# Nanobody mutations at the surface of a HicB-like antitoxin

The binder covers a helical face and the neighbouring loops of a HicB-like antitoxin domain-containing protein from Methylomicrobium. This surface mixes aliphatic and aromatic side chains with a few charged ones.

Target sequence: MKYVAIIEPTNKGFSAYSPDIPGYIAKGVTEESAKDALKEAISYHIEKLREVGLDIPRSYCRAETIDIAT

Starting nanobody: QVQLQESGGGLVQAGGSLRLSCAASGNTDSIISTGWYRQAPGKEREFVAGIFGLLTYYADSVKGRFTISRDNAKNTVYLQMNSLKPEDTAVYYCAADVRGASGPYWGQGTQVTVSS

Backbone model:
């Protein structure tokens, strides 16, 4: 199961979120630690959803770079 | 560590409404998700509703009647219960999943009694 992760620099490190899981933002002092915190939270949430017999969030989003003429 | 305190339970007639509150204190930044569960006498505890980020989840038996929401400024999660039925009578518990903990933190519960 794969979700797109967006990593953003912040004043105190980095944040990570998935567009398919709106409103949850993980933080870390490095890009890797922010991504790992997001992965752990999503994994925990999916495990809880399965325990109670609910559907997990769908993974719809794709991330691409686009060229802008400048 | 996280402490949870439920409030808002009580006695209400069928068709009525109640709003439950779950106030969180302690290391609230470590909370991943919050949910409501209920347990009637002699029955297993069952999931009612949950919130993770902006995503909300409901048991089929309460969809359309109950709404879970969160006020981050107050560290409080709410359960708005409308169109209550006698079958909704139970002790309602909030639970928080916390990063790094071996299991959820539970509140002490609040009684909801729906009379016909």
């Amino acid at each position: 199961m794969k979700y797109v992760a967006i990593i953003e620099p912040t004043n105190k490190g980095f944040s990570a979120y998935s567009p398919d899981i709106p409103g949850y933002i993980a933080k870390g002092v490095t890009e890797e630690s922010a991504k790992d915190a997001l992965k752990e939270a999503i994994s925990y949430h999916i495990e809880k959803l399965r325990e109670v017999g609910l559907d997990i969030p769908r993974s719809y989003c794709r991330a691409e770079t686009i060229d802008i003429a400048t | 560590q996280v402490q949870l305190q439920e409030s808002g339970g009580g006695l209400v007639q069928a068709g009525g409404s109640l709003r439950l509150s779950c106030a969180a204190s302690g290391n609230t930044d470590s909370i991943i998700s919050t949910g409501w569960y209920r347990q009637a006498p002699g029955k297993e505890r069952e999931f009612v509703a949950g919130i993770f980020g902006l995503l909300t989840y409901y048991a089929d038996s309460v969809k359309g009647r109950f709404t879970i929401s969160r006020d981050n400024a107050k560290n409080t999660v709410y359960l708005q219960m409308n169109s209550l039925k006698p079958e909704d009578t139970a002790v309602y518990y909030c639970a928080a999943d916390v990063r790094g903990a071996s299991g959820p933190y539970w509140g002490q519960g609040t009684q909801v009694t729906v009379s016909s």

All structures are predicted, and each change in binding reflects a model's assessment of the interface rather than a measurement. Numbering is sequential along each chain, not by an antibody scheme. Each step mutates the template, the best design so far, and is compared with it.

## L54->E

Binder L54, in CDR2, packs against target P22 and G23 and forms a backbone-to-backbone hydrogen bond with P22. With glutamate here, computed binding is essentially unchanged, and the template stays. The same contacts persist, suggesting that the main chain matters more than the side chain.

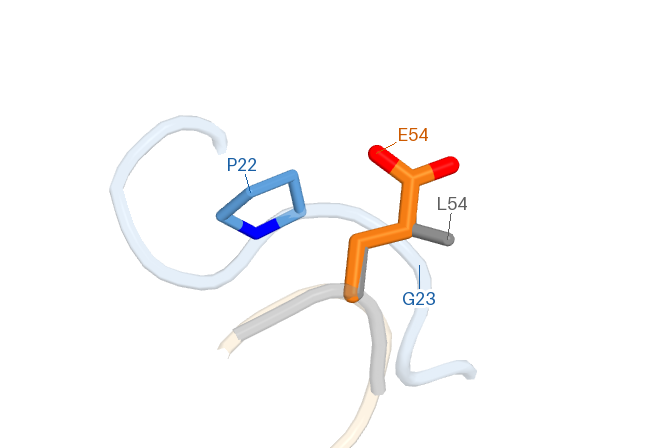
L54->E beside target P22 and G23, with the old side chain gray, the new one orange and target residues blue. Here and below, any dashes link polar atoms that lie close in one sampled model; the text goes by what most predictions agree on, which may be fewer bonds.

## F52->W

Binder F52, also in CDR2, rests against target I21, Y24, I42 and H45. The tryptophan variant ranks lower and is dropped. It reaches the same residues, so contacts alone do not explain the loss, though the larger ring may fit awkwardly.

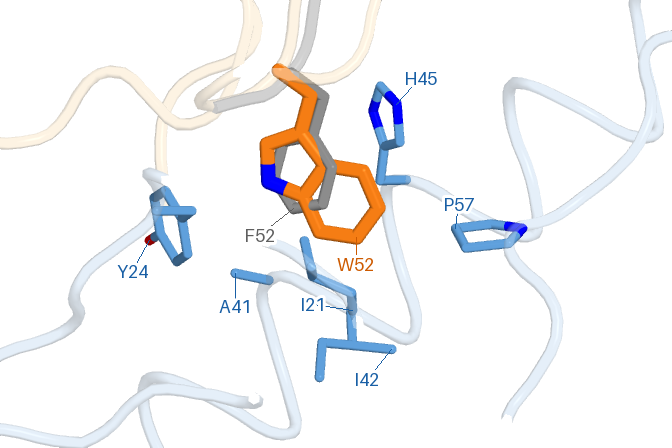
F52->W among target I21, Y24, I42 and H45.

## I32->N, L54->G and D97->E

Binder I32 (CDR1) contacts target A41 and Y44, and binder L54 lies along the P22 loop. Binder D97 (CDR3) meets target Y44 and forms a salt bridge with K48. Computed binding goes down sharply, and the mutations are discarded. The model cannot place this nanobody reliably, so neither new contacts nor a single cause can be identified.

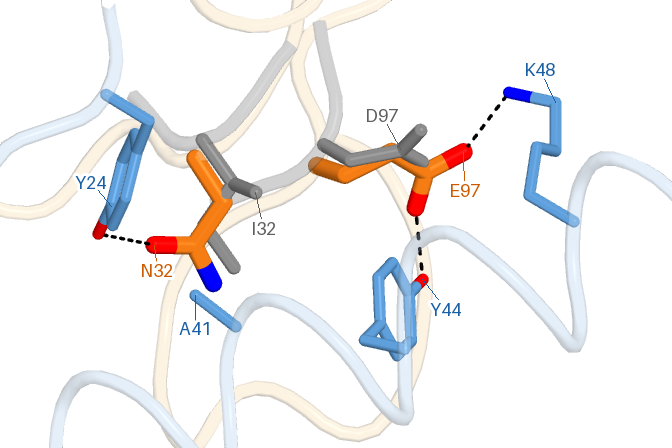
D97->E and I32->N with target Y24, A41, Y44 and K48.

## S33->D

Binder S33, in CDR1, has no consistent target contact. With aspartate, the modelled interface deteriorates, so serine stays. D33 hydrogen-bonds to target Y24, and new contacts form with target K48 and V52, but binder F52 leaves I21 and Y24, and binder I32 leaves A41. The polar bond seems to come at the expense of established packing.

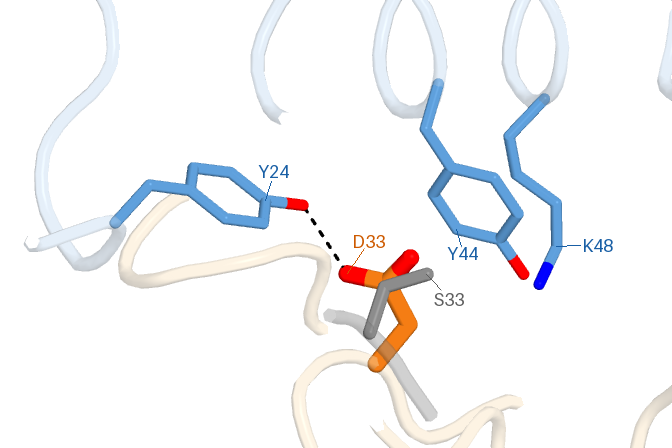
S33->D near target Y24, Y44 and K48.

## S102->T

Binder S102, in CDR3, makes no lasting contact with the target. Threonine ranks about the same and is not adopted. It also stays clear of the target, which probably explains why its extra methyl group matters little.

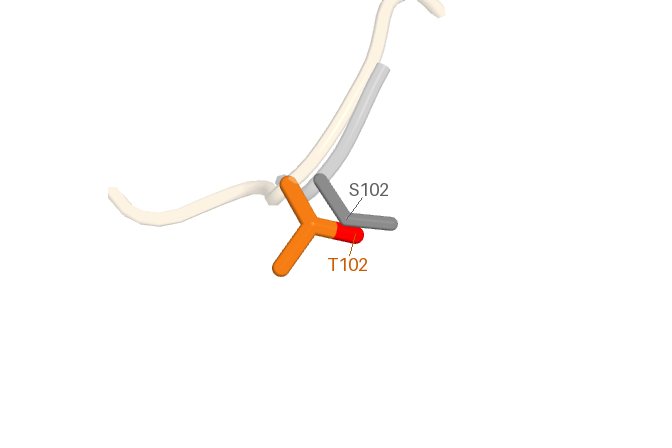
S102->T, with no target residue close enough to be drawn.

## D97->G

This mutation removes the binder aspartate that lies against target Y44 and pairs with K48. Computed binding goes up, and the variant becomes the template. G97 only grazes Y44, while the backbone of binder G100 gains a hydrogen bond to target E40. Glycine may give CDR3 room to settle against the helix, outweighing the lost salt bridge.

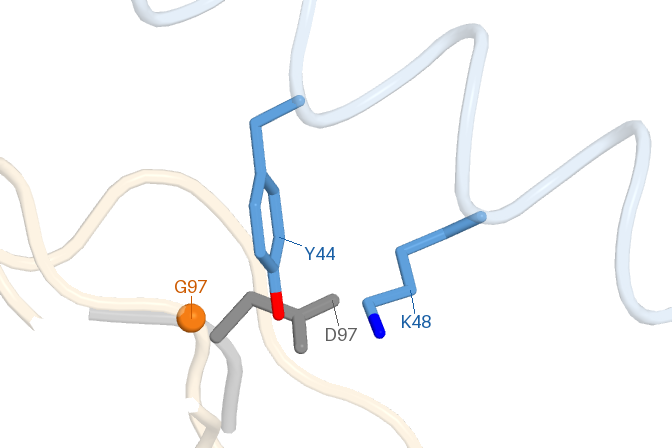
D97->G beside target Y44 and K48.

## G97->V

Valine replaces the binder glycine that just brushes target Y44. The variant ranks lower, and glycine is retained. V97 packs against Y44, but the bond from binder G100 to target E40 disappears, consistent with a side chain here disturbing how the loop sits.

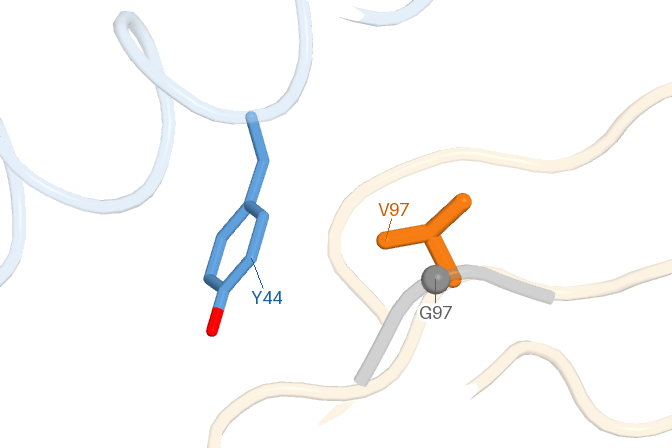
G97->V next to target Y44.

## T34->N, L54->E and R99->L

Binder T34 (CDR1) has no stable target contact, L54 adjoins target P22 and G23, and R99 (CDR3) lies against target A37 and E40. The modelled interface improves, and all three mutations are carried forward. N34 remains out of contact, E54 preserves the loop contacts, and L99 packs against E40. Leucine may suit this part of the helix, but the gain cannot be assigned to one mutation.

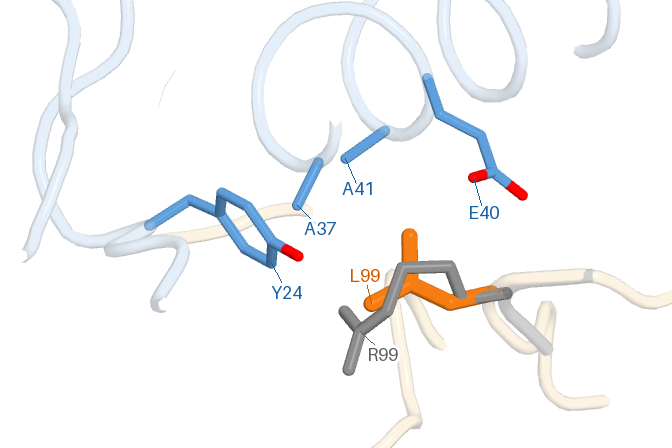
R99->L with target Y24, A37, E40 and A41.

## S33->D on the updated template

Binder S33 now lightly touches target Y44. With aspartate, computed binding goes up, giving a new template. D33 packs against target Y44 and H45 and hydrogen-bonds to H45, although binder Y57 loses contact with target L54. Earlier, the same mutation bonded to Y24 and ranked lower, so its value appears to depend on which partner the surrounding loops let it reach.

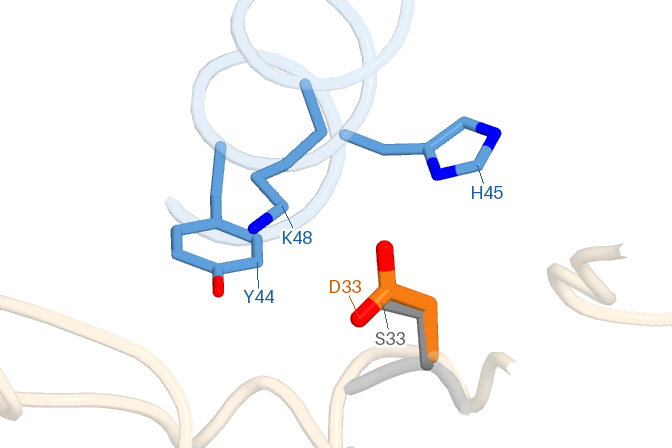
S33->D beside target Y44, H45 and K48.

## E54->L, L99->R and P104->D

Binder E54 contacts target P22 and G23, L99 covers target A37, E40 and A41, and P104 (CDR3) skims target Y44 and K48. The combination ranks far lower and is rejected. Binder L54 keeps the loop contacts and D104 forms a salt bridge with K48, but R99 only grazes the target. Binder D33 trades its hydrogen bond to H45 for bonds to Y24 and Y44, while binder I32 loses A41 and F52 loses I21. This resembles the first S33->D variant and suggests a shifted interface, though no mutation is isolated.

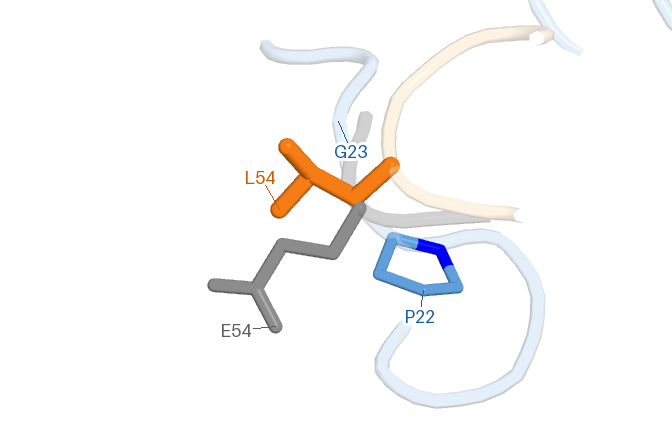
E54->L beside target P22 and G23.

## D33->E, F52->I and P104->D

Binder D33 contacts target Y44 and bonds to H45, F52 touches target I21, Y24, A41, I42 and H45, and P104 sits at the margin of Y44 and K48. The modelled interface improves, and all three mutations enter the template.

Binder E33 preserves the H45 bond, and the smaller I52 retains I21, Y24 and H45. Binder D104 packs against and hydrogen-bonds to Y44, and forms a salt bridge with K48. These polar contacts plausibly help, but D104 also featured in the preceding, much poorer variant, so credit belongs to the combination.

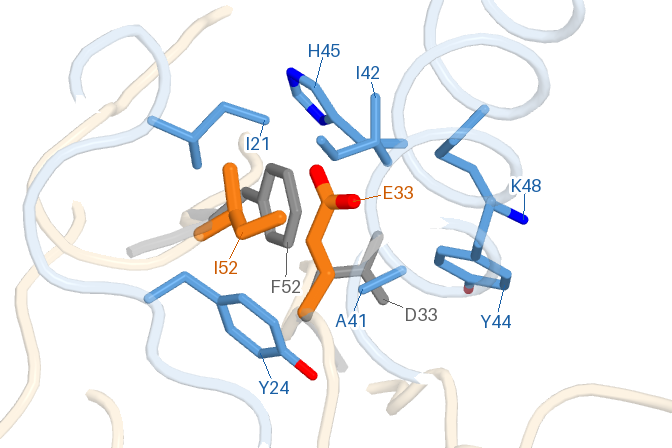
F52->I and D33->E with target I21, Y24, Y44 and H45.

## I52->L

Binder I52 nestles against target I21, Y24 and H45. On changing to its isomer, computed binding goes down steeply, so isoleucine stays. L52 loses I21, binder E54 stops packing against target P22, and framework F47 leaves target L54. A new hydrogen bond from the binder G97 backbone to target Y44 does not compensate. As with tryptophan, shape seems to matter beyond hydrophobicity.

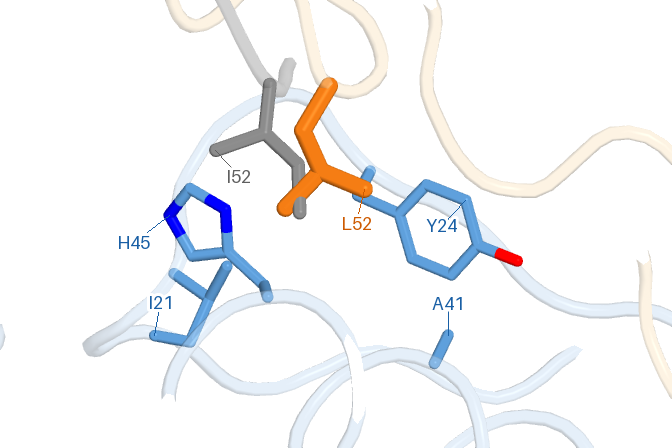
I52->L among target I21, Y24, A41 and H45.

## I32->V

Binder I32 now contacts target Y24, A41 and Y44. With valine the modelled interface holds level, and the template is unchanged. V32 gives up Y44 but keeps Y24 and A41, while binder L99 shifts from target A37 to A41. A slightly shorter nonpolar side chain appears sufficient.

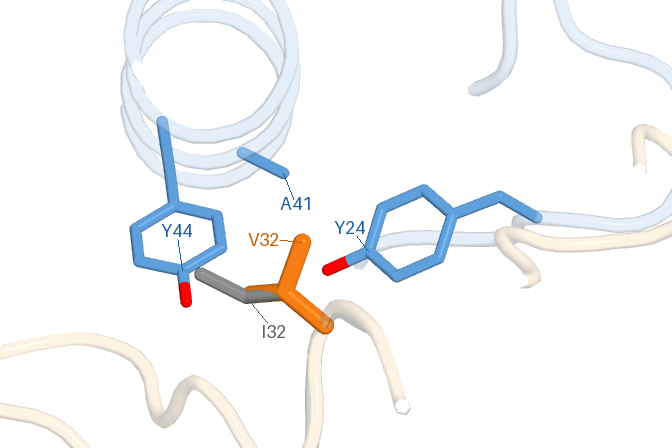
I32->V with target Y24, A41 and Y44.

## G97->E

Binder G97 makes only glancing contact with target Y44. The glutamate variant ranks lower and is set aside. E97 packs against Y44, but binder E33 loses its packing there, D104 its hydrogen bond to that tyrosine, and L99 its contact with target A37. Aspartate, valine and glutamate all trail glycine, suggesting that a side chain here crowds the interface.

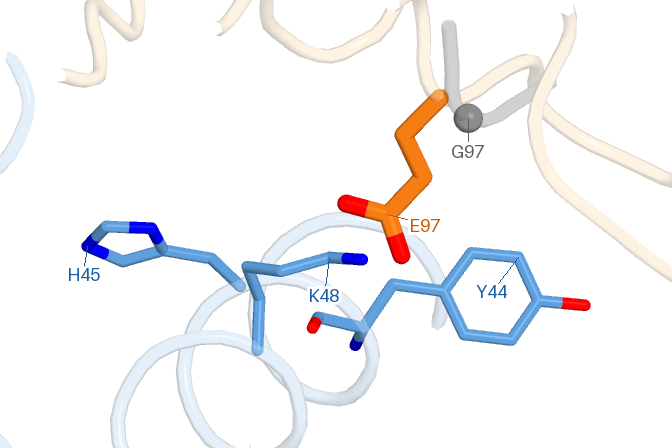
G97->E near target Y44, H45 and K48.

## L99->K

Binder L99 lies on target A37 and E40. With lysine the modelled interface deteriorates, and leucine is kept. K99 only brushes target K27, A37 and E40, forming no salt bridge, and binder D104 stops packing against target Y44. Despite the nearby acid, close nonpolar packing seems more useful here than positive charge.

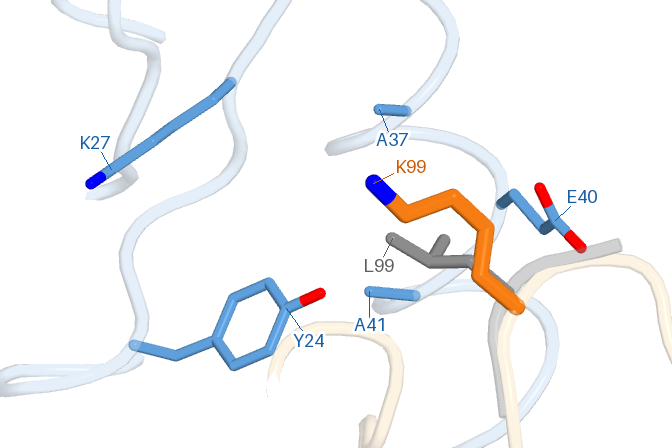
L99->K with target K27, A37, E40 and A41.

## E33->H, I52->L and L55->K

Binder E33 contacts target Y44 and bonds to H45, I52 meets target I21, Y24 and H45, and L55 (CDR2) covers target I21 and P22. Computed binding goes down markedly, and the template stands. Binder H33 touches Y44 and K48 but leaves H45, which bonds to binder Y57 instead. Both L52 and K55 lose I21, probably weakening the hydrophobic patch. Since I52->L alone causes a large drop, the effects of the other two mutations remain uncertain.

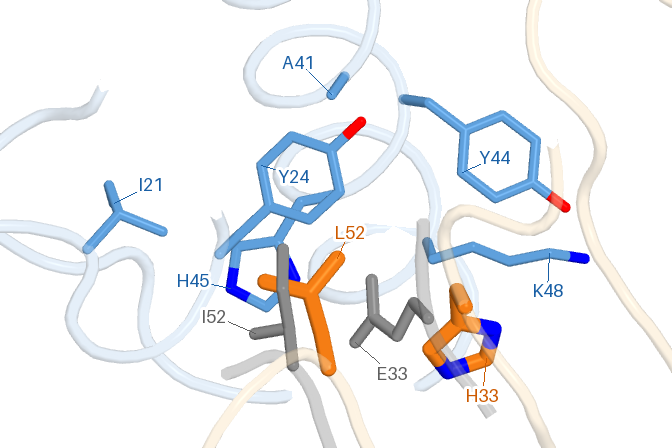
I52->L and E33->H with target I21, Y24, Y44, H45 and K48.

## The final design

The best design is the template produced by D33->E, F52->I and P104->D. It ranks far higher than the start, has a confidently predicted interface, and carries S33->E, T34->N, F52->I, L54->E, D97->G, R99->L and P104->D.

Final sequence: QVQLQESGGGLVQAGGSLRLSCAASGNTDSIIENGWYRQAPGKEREFVAGIIGELTYYADSVKGRFTISRDNAKNTVYLQMNSLKPEDTAVYYCAAGVLGASGDYWGQGTQVTVSS

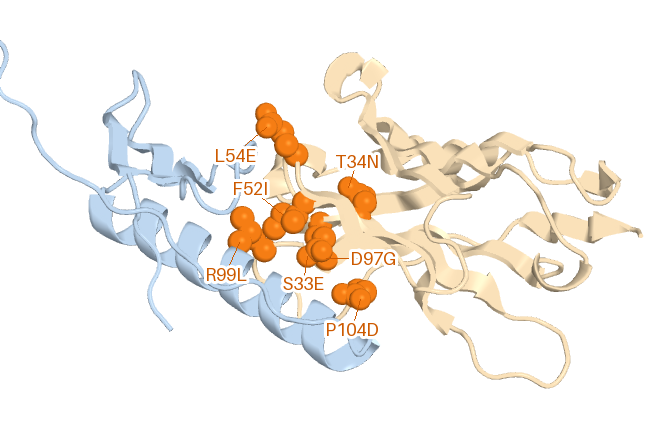
The final complex, with the target pale blue, the binder pale orange and side chains that differ from the start as orange spheres.

## What the target wants from a binder

The predictions favor nonpolar packing on target I21, Y24 and A41, supplied by isoleucine at binder position 52, isoleucine or valine at 32, and leucine at 55. Binder F47 and Y57, never varied, extend this cover to target L49, V52 and L54. Binder position 54 bonds to target P22 through its backbone and accepts leucine or glutamate.

Along the helix, the favored arrangement has an acid at binder 33 that can reach target H45, and aspartate at 104 facing Y44 and K48, though both depend on their surroundings. Glycine at binder 97 leaves room beside Y44, leucine at 99 covers target A37 and E40, and the binder G100 backbone bonds to E40.

The predictions disfavor tryptophan or leucine at binder 52, the side chains tried at 97, lysine at 99, and new polar contacts that come at the cost of packing on target I21.